Engineer: The target is glucose-6-phosphate isomerase from the TACK group: MWSIIESEKIPFSSYPKGVSSIKRILEQKTVGSRRFTGFGLLEIPPGGIFPQHTHPDREEIYYVLSGSGTIMIEDKEMEAKEGLTIYVPGEFPHGMRNQTDKPLIVLFVHALV

The starting antibody Fv has these heavy and light chains: VH: QVQLQESGAEVMKPGASVKISCKATGYTFTDYFMEWVKQRPGHGLEWIGEIIPKSGKAYYNEKFKGKATFTADTSSNTAYMQLSSLTSEDSAVYYCARGQTALAYWGQGTTLTVSS VL: DIELTQSPATLSVTPGDSVSLSCRASQSVYNYLHWYQQKSHESPRLLIKYATTLVSGIPSRFSGSGSGTDFTLSINSVETEDFGMYFCQQSLLLPRTFGGGTKLEIK

Predicted structure:
Amino acid sequence: MWSIIESEKIPFSSYPKGVSSIKRILEQKTVGSRRFTGFGLLEIPPGGIFPQHTHPDREEIYYVLSGSGTIMIEDKEMEAKEGLTIYVPGEFPHGMRNQTDKPLIVLFVHALV
Amino acid sequence: QVQLQESGAEVMKPGASVKISCKATGYTFTDYFMEWVKQRPGHGLEWIGEIIPKSGKAYYNEKFKGKATFTADTSSNTAYMQLSSLTSEDSAVYYCARGQTALAYWGQGTTLTVSS
Amino acid sequence: DIELTQSPATLSVTPGDSVSLSCRASQSVYNYLHWYQQKSHESPRLLIKYATTLVSGIPSRFSGSGSGTDFTLSINSVETEDFGMYFCQQSLLLPRTFGGGTKLEIK
């Protein structure tokens, strides 16, 4: 069964252990996906952090929709800028921080490995 | 081995400018930010800011905007901090540190003395 | 800016004593709190990351506890090489900020 979801009707909620918020637009059980476990938006306000974490049962894609900041993977820190695509196997610690004065908005997708 | 080697101690007059260097070895310089920290007795440790060596973009603690300017030379794996319009308040030890959430790798520190 | 308040300012102890150093944050930093040691004429040395994780190569007599706003660095059976300054540092929000430090000195 396919689904159409109105993302603007879904609220952001606080993400634990950081200063960021998340909108979970699509979840596996709500749409009956075989492999996709989530799709949504991450918002990191100026000065905020999306903490490093792992989830070894999943892999993730991030896409920077707007703004810029820092992507943190393992012990490395690299610039995250609009249009950047990031693929991360879930066993690698990953997170983001926003050292800029504008919101960082990131699309995320995760799927079962 | 990750090593950060800073330039030597400086004695400067008020109103002058100074440029402190931090040469990185033992890792890929462009994979990490470089952090700068000031240490002065009675004021503890203060984060000055950071630079992204790959792009040259720098971010400053508001307290140090206009005082500090960061640059990086990816051909020599060296980060620089320039301090301008020196006053006695700038007398301190200055550290570079490799940018991570926790700072595990530090330079040896550069002592700056500003005296008339 | 997130303010970190360390107490006491000075601890005078005899080798073999066990001590605890406090760090309090002006707002929750969750577990984004790190501990450093600094001996005279040396750069800071990272001891504990993320409040509780002992850094590889640091002696097991060091441990960290706490979350949110109240954090503790503990040293079980202080050794002579442990005397020096101890700082906490938060990495939740920019600017990064450090506590004022606790001096651990011989009695």

Where do they meet?

Analyst: The site spans target strands and loops around Lys17 to Val19, Gly47 to Gln52, Ser68 to Glu79 and Arg97 to Thr100. The heavy chain mainly covers the latter two stretches, and the light chain the former two. Numbering runs sequentially along each chain. All structures and binding effects here are computed, and none has been tested experimentally.

Engineer: How does the first candidate, heavy p.Gln100His/light p.Leu93Phe, compare with the start?

Analyst: It is expected to be a weaker binder. Heavy Gln100 in CDR-H3 hydrogen-bonds to the backbone of target Asp75, and light Leu93 in CDR-L3 rests against target Val19. With rings at both positions there is no reliable placement, and neither edit can be blamed alone.

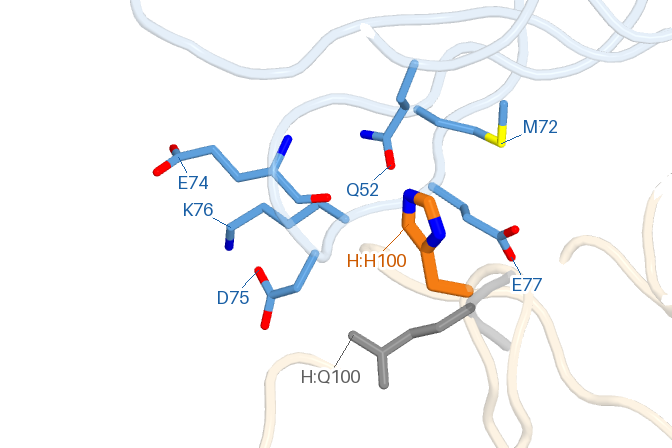
Heavy p.Gln100His is shown near target Asp75 and Lys76, with the old side chain gray, the new one orange and target residues blue. Dashes in these pictures mark polar contacts in a single prediction; the text goes by what most predictions agree on, which may be fewer bonds.

Engineer: What about heavy p.Ile52Asn in CDR-H2?

Analyst: That is predicted to weaken binding. Heavy Ile52 lies against target Glu79, while the asparagine's contacts are uncertain. A polar amide may be a poor substitute for that nonpolar surface.

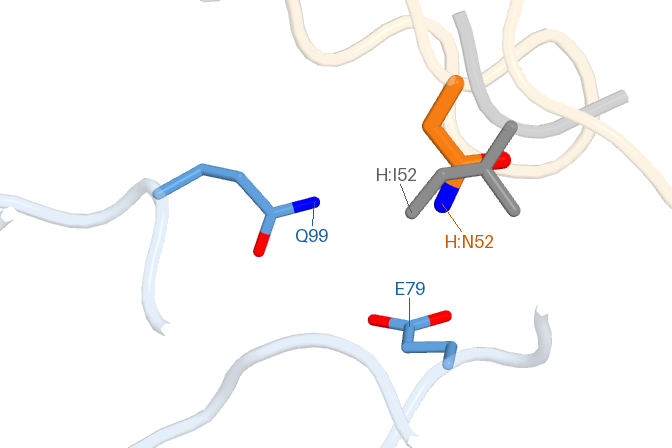
Heavy p.Ile52Asn appears beside target Glu79 and Gln99.

Engineer: And light p.Tyr30Glu in CDR-L1?

Analyst: The modelled interaction gets stronger, making this the running best. Glutamate keeps tyrosine's contact with target Lys17 and adds a hydrogen bond to the backbone of target Gly18. That bond, and perhaps a negative charge near lysine, may outweigh the loss of heavy Gln100's bond to target Asp75.

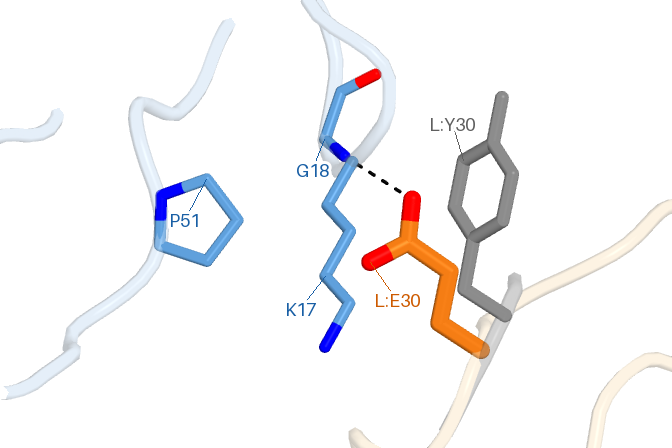
Light p.Tyr30Glu is drawn with target Lys17, Gly18 and Pro51.

Engineer: What does light p.Arg96Leu do in CDR-L3?

Analyst: Predicted binding is about the same, so the edit is not kept. Light Arg96 sits near the similarly charged target Arg97, whereas leucine has no lasting contact. Removing that charge brings no clear benefit, even with new contacts elsewhere, including heavy Gln100 against target Met72.

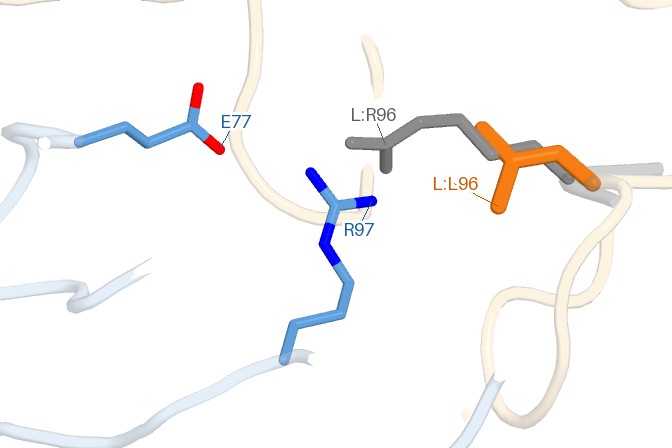
Light p.Arg96Leu is shown with target Glu77 and Arg97.

Engineer: How does heavy p.Ile52Phe fare?

Analyst: It gives a large predicted loss. Isoleucine's contact with target Glu79 gives way to a complex with no dependable arrangement. The larger ring may not fit among its present neighbours.

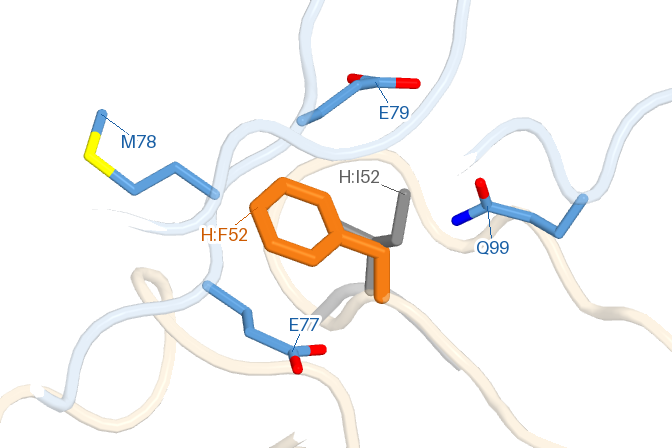
Heavy p.Ile52Phe appears with target Glu77, Met78, Glu79 and Gln99.

Engineer: And heavy p.Arg98Asn in CDR-H3?

Analyst: The modelled interaction hardly changes, and the running best stands. Heavy Arg98 forms a salt bridge with target Asp75 in the starting design but only grazes it in the running best. Asparagine makes no persistent contact, so there seems little to lose.

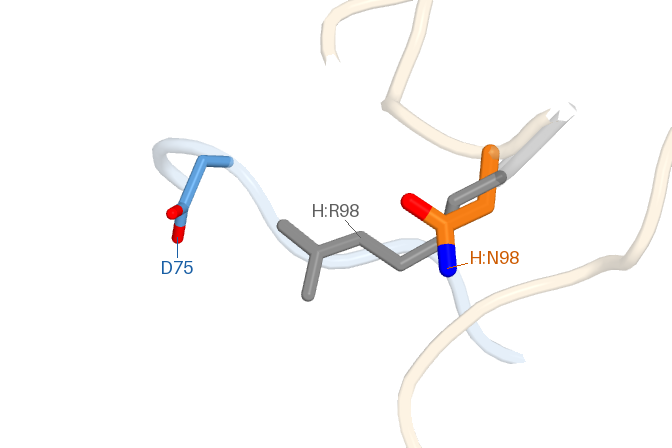
Heavy p.Arg98Asn is drawn beside target Asp75.

Engineer: What happens with heavy p.Ile52Leu?

Analyst: This candidate is expected to be a much weaker binder. It cannot be placed reliably, leaving the contact with target Glu79 in doubt. Leucine matches isoleucine in size but branches differently, which suggests that shape matters here beyond being nonpolar.

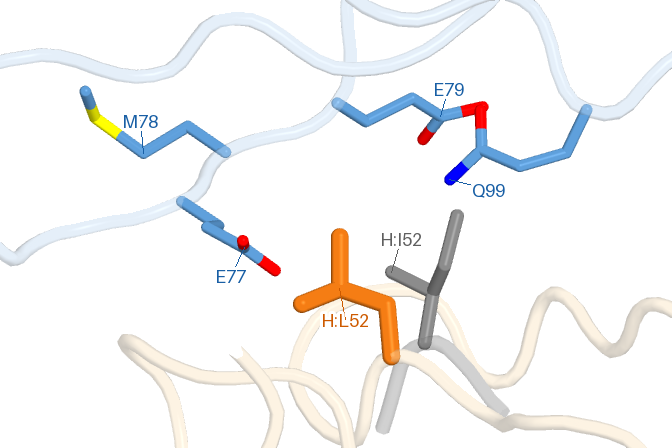
Heavy p.Ile52Leu is shown near target Glu77, Met78, Glu79 and Gln99.

Engineer: What about heavy p.Tyr59Leu/light p.Ser91Ala?

Analyst: The pair is predicted to weaken binding sharply. Heavy Tyr59 in CDR-H2 lies against target Gln99 and Thr100, while light Ser91 in CDR-L3 just brushes target Ile49. Losing the broad ring could be costly, but the new contacts are uncertain and the edits' effects cannot be separated.

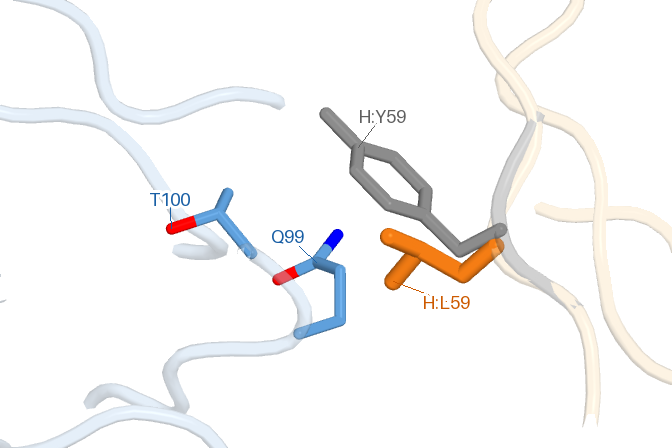
Heavy p.Tyr59Leu is laid onto the earlier design's pose beside target Gln99 and Thr100.

Engineer: And heavy p.Phe33Glu in CDR-H1?

Analyst: The modelled interaction gets far weaker. Heavy Phe33 covers target Thr70, Glu77 and Met78. The candidate has no trustworthy pose, but replacing a nonpolar ring with an acid near target Glu77 plausibly costs packing and adds repulsion.

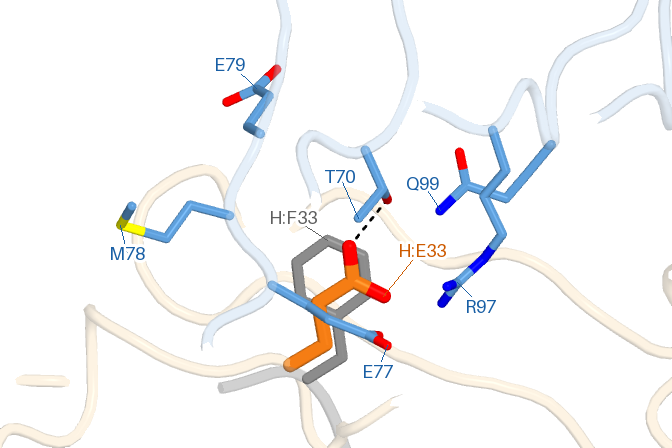
Heavy p.Phe33Glu appears with target Thr70, Glu77, Met78 and Arg97.

Engineer: How does heavy p.Asp31Gln/p.Phe33Lys/p.Tyr59Ala do?

Analyst: It brings a large predicted loss. The edits remove the CDR-H1 acid that pairs with target Lys76, along with the rings against target Glu77 and Gln99. Any of these could matter, and no reliable structure shows what the replacements do.

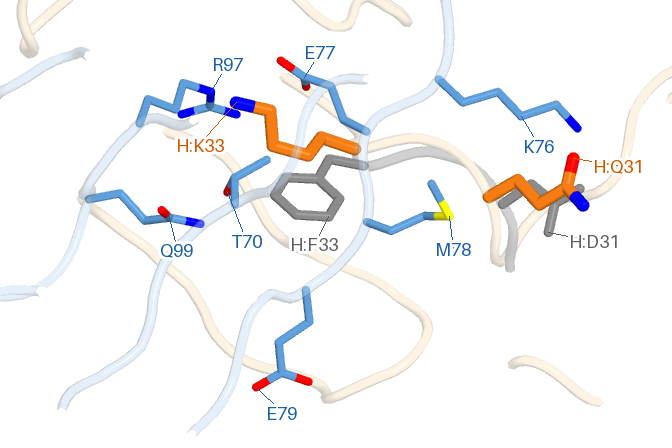
Heavy p.Asp31Gln/p.Phe33Lys is laid onto the earlier design's pose near target Thr70, Lys76, Glu77 and Met78.

Engineer: What does heavy p.Thr101Leu do in CDR-H3?

Analyst: It is predicted to strengthen binding and joins light Glu30 in the running best. Threonine only skims target Gln52, Met72 and Glu77, whereas leucine settles against target Ile49 and Met72. The longer hydrocarbon side chain probably suits this nonpolar patch. Heavy Gln100 also gains contact with target Met72, though light Tyr32 leaves target Pro51.

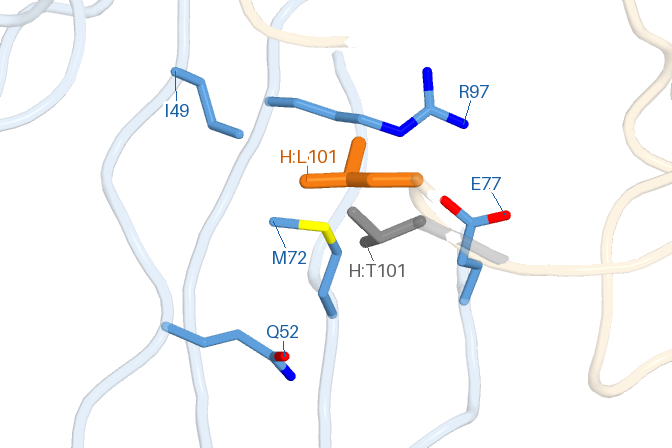
Heavy p.Thr101Leu is drawn with target Ile49, Gln52 and Met72.

Engineer: What about heavy p.Ile52Phe on this background?

Analyst: A weaker binder is expected. The ring meets target Glu77 and Met78 in place of Glu79. The light chain gains contacts with target Gly47, but heavy Asp31 loses its packing against target Lys76 and its backbone bond to target Glu77, and heavy Tyr32 stops packing against target Asp75. Accommodating the ring may disturb CDR-H1.

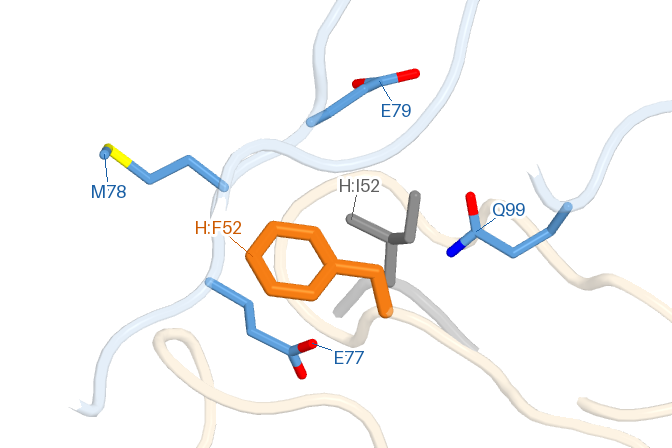
Heavy p.Ile52Phe is shown beside target Glu77, Met78 and Glu79.

Engineer: And light p.Glu30Tyr/p.Arg96Met?

Analyst: This is a predicted gain and becomes the running best. The restored light Tyr30 rests against target Lys17 and Gly18, giving up glutamate's hydrogen bond. Light Met96 has no stable contact but removes the positive charge near target Arg97. Light Leu93 and Leu94 engage target Gly47, while heavy Asp31 loses some contacts. Charge relief may help, yet leucine at light 96 made no clear difference earlier, so the credit stays with the pair.

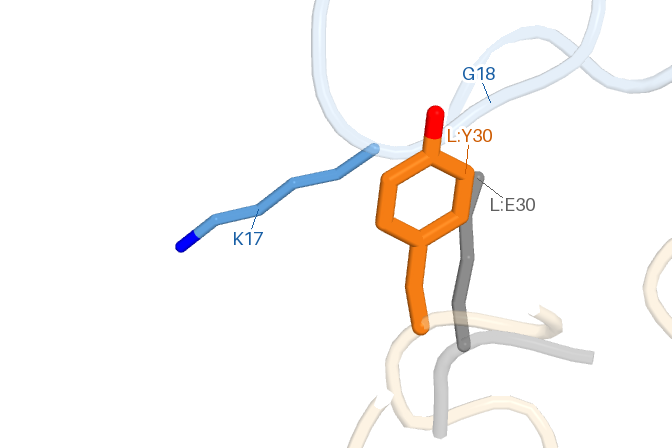
Light p.Glu30Tyr appears beside target Lys17 and Gly18.

Engineer: With those in place, how does heavy p.Ile52Phe fare?

Analyst: The modelled interaction gets weaker. Phenylalanine touches target Glu77 instead of Glu79, and heavy Phe33 loses target Met78. The two rings may be competing for space.

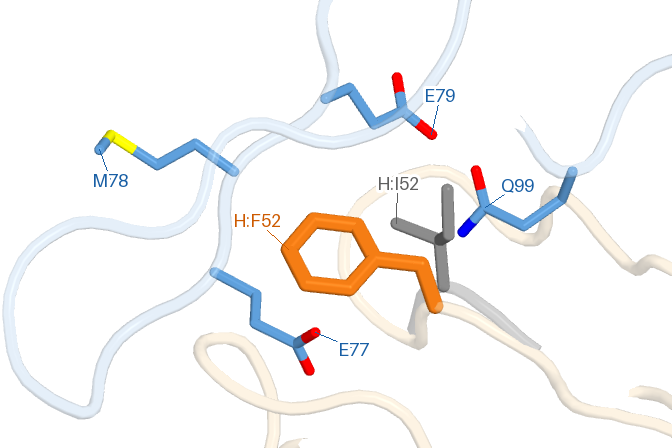
Heavy p.Ile52Phe is drawn near target Glu77, Met78 and Glu79.

Engineer: What about heavy p.Tyr32Phe/p.Phe33Ile?

Analyst: Predicted binding stays about level, and neither edit is kept. Without its hydroxyl, heavy residue 32 still touches target Asp75 but loses the hydrogen bond, along with contact with target Lys76. Heavy Ile33 keeps target Thr70 and Glu77, loses Met78, and bonds to Glu77 through its own backbone. Recovered contacts at heavy Asp31 may help offset the losses.

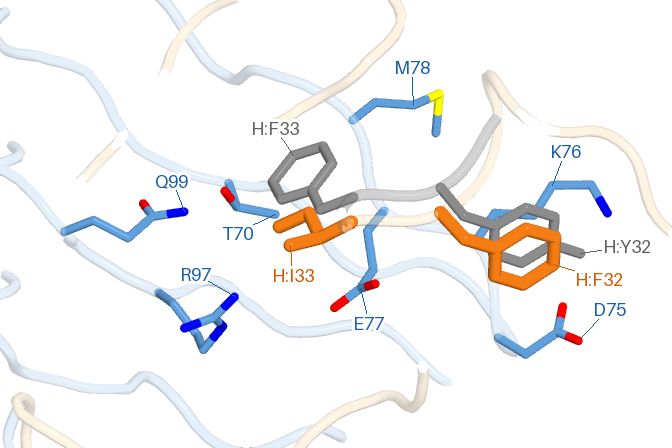
Heavy p.Tyr32Phe/p.Phe33Ile is shown with target Thr70, Asp75, Lys76 and Glu77.

Engineer: And heavy p.Phe33Leu/p.Ile52Phe/p.Pro53Thr?

Analyst: This candidate is expected to be a stronger binder, and all three edits enter the running best. Heavy Leu33 retains only target Glu77, while heavy Phe52 spreads across target Thr70, Met78, Glu79 and Gln99. Heavy Thr53, like the proline before it, has no lasting target contact. Heavy Glu35 gains a salt bridge to target Arg97, and heavy Lys57 loses its bridge to target Glu79. The smaller leucine may make room for the ring, or removing proline may let CDR-H2 adjust, but no candidate isolates either effect.

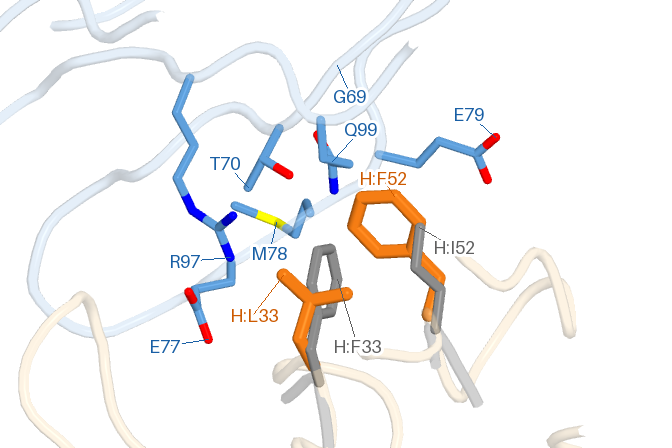
Heavy p.Phe33Leu/p.Ile52Phe appears with target Thr70, Glu77, Met78, Glu79 and Gln99.

Engineer: What does light p.Val55Glu/p.Leu93Arg do?

Analyst: Little change in binding is predicted, so the running best holds. Light residue 55 in CDR-L2 makes no consistent contact in either form, and light Arg93 lies against target Val19 as leucine does. Light Leu94 loses its backbone bond to target Gly47 without evident cost.

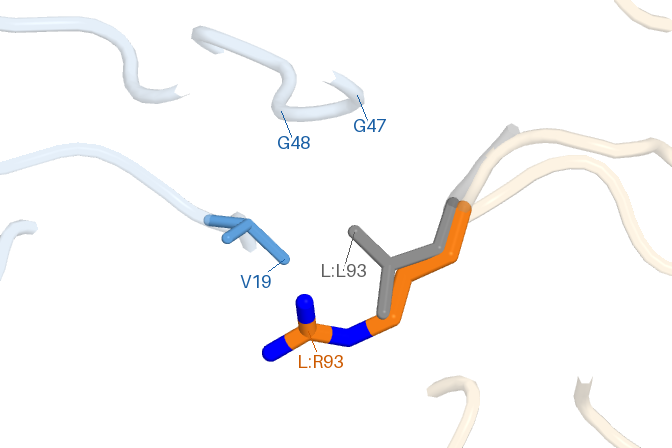
Light p.Leu93Arg is drawn with target Val19, Gly47 and Gly48.

Engineer: And light p.Leu93Arg alone?

Analyst: The modelled interaction is essentially unchanged, and leucine stays. Contact with target Val19 persists, perhaps because arginine's hydrocarbon stem can stand in for leucine.

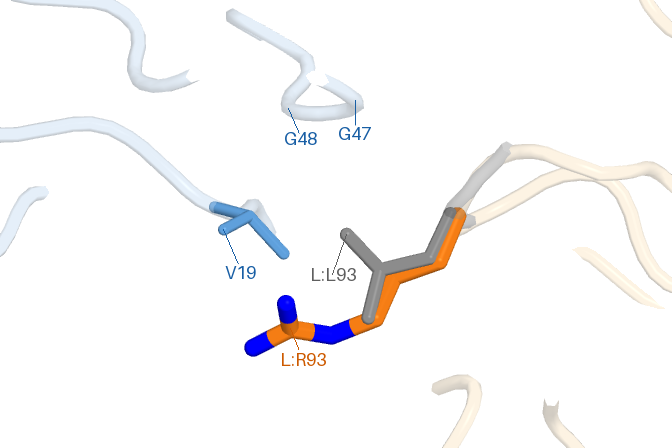
Light p.Leu93Arg is shown beside target Val19, Gly47 and Gly48.

Engineer: Which design is best overall?

Analyst: It carries heavy p.Phe33Leu/p.Ile52Phe/p.Pro53Thr/p.Thr101Leu and light p.Arg96Met. It is expected to be a much stronger binder than the start, and its interface is modelled with confidence.

Its sequence is: VH: QVQLQESGAEVMKPGASVKISCKATGYTFTDYLMEWVKQRPGHGLEWIGEIFTKSGKAYYNEKFKGKATFTADTSSNTAYMQLSSLTSEDSAVYYCARGQLALAYWGQGTTLTVSS VL: DIELTQSPATLSVTPGDSVSLSCRASQSVYNYLHWYQQKSHESPRLLIKYATTLVSGIPSRFSGSGSGTDFTLSINSVETEDFGMYFCQQSLLLPMTFGGGTKLEIK

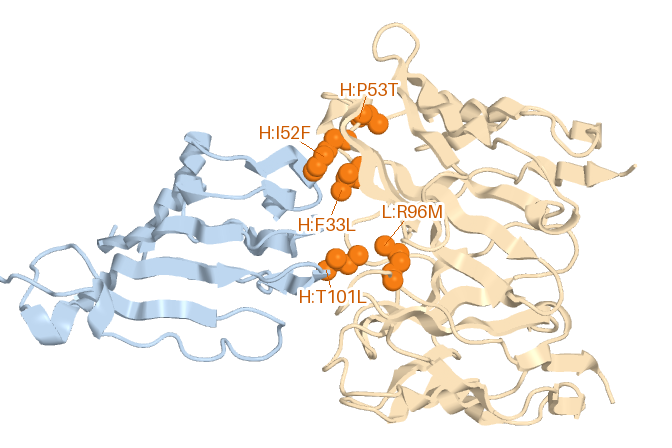
The whole final complex shows the target in pale blue and the binder in pale orange, with side chains that differ from the start as orange spheres.

Engineer: What does this target want from a binder?

Analyst: The predictions favor leucine at heavy 101 against target Ile49 and Met72. They favor phenylalanine at heavy 52 across target Thr70, Met78, Glu79 and Gln99, but only in the candidate that also has heavy Leu33 and Thr53.

Around that packing, the favored design matches charges: heavy Asp31 with target Lys76, heavy Glu35 and Glu50 with target Arg97, and the apparently replaceable heavy Arg98 with target Asp75. Heavy Tyr32 and Gln100 supply hydrogen bonds, and heavy Tyr59 covers target Gln99 and Thr100. Light Tyr30 and Tyr32 meet target Lys17, accompanied by an uncharged residue at light 96, while light 93 accepts leucine or arginine against target Val19.

The predictions argue against an acid at heavy 33, against the combinations that strip the ring from heavy 59, and against replacing heavy Ile52 on its own with asparagine, leucine or phenylalanine. They favor choosing heavy 33, 52 and 53 together.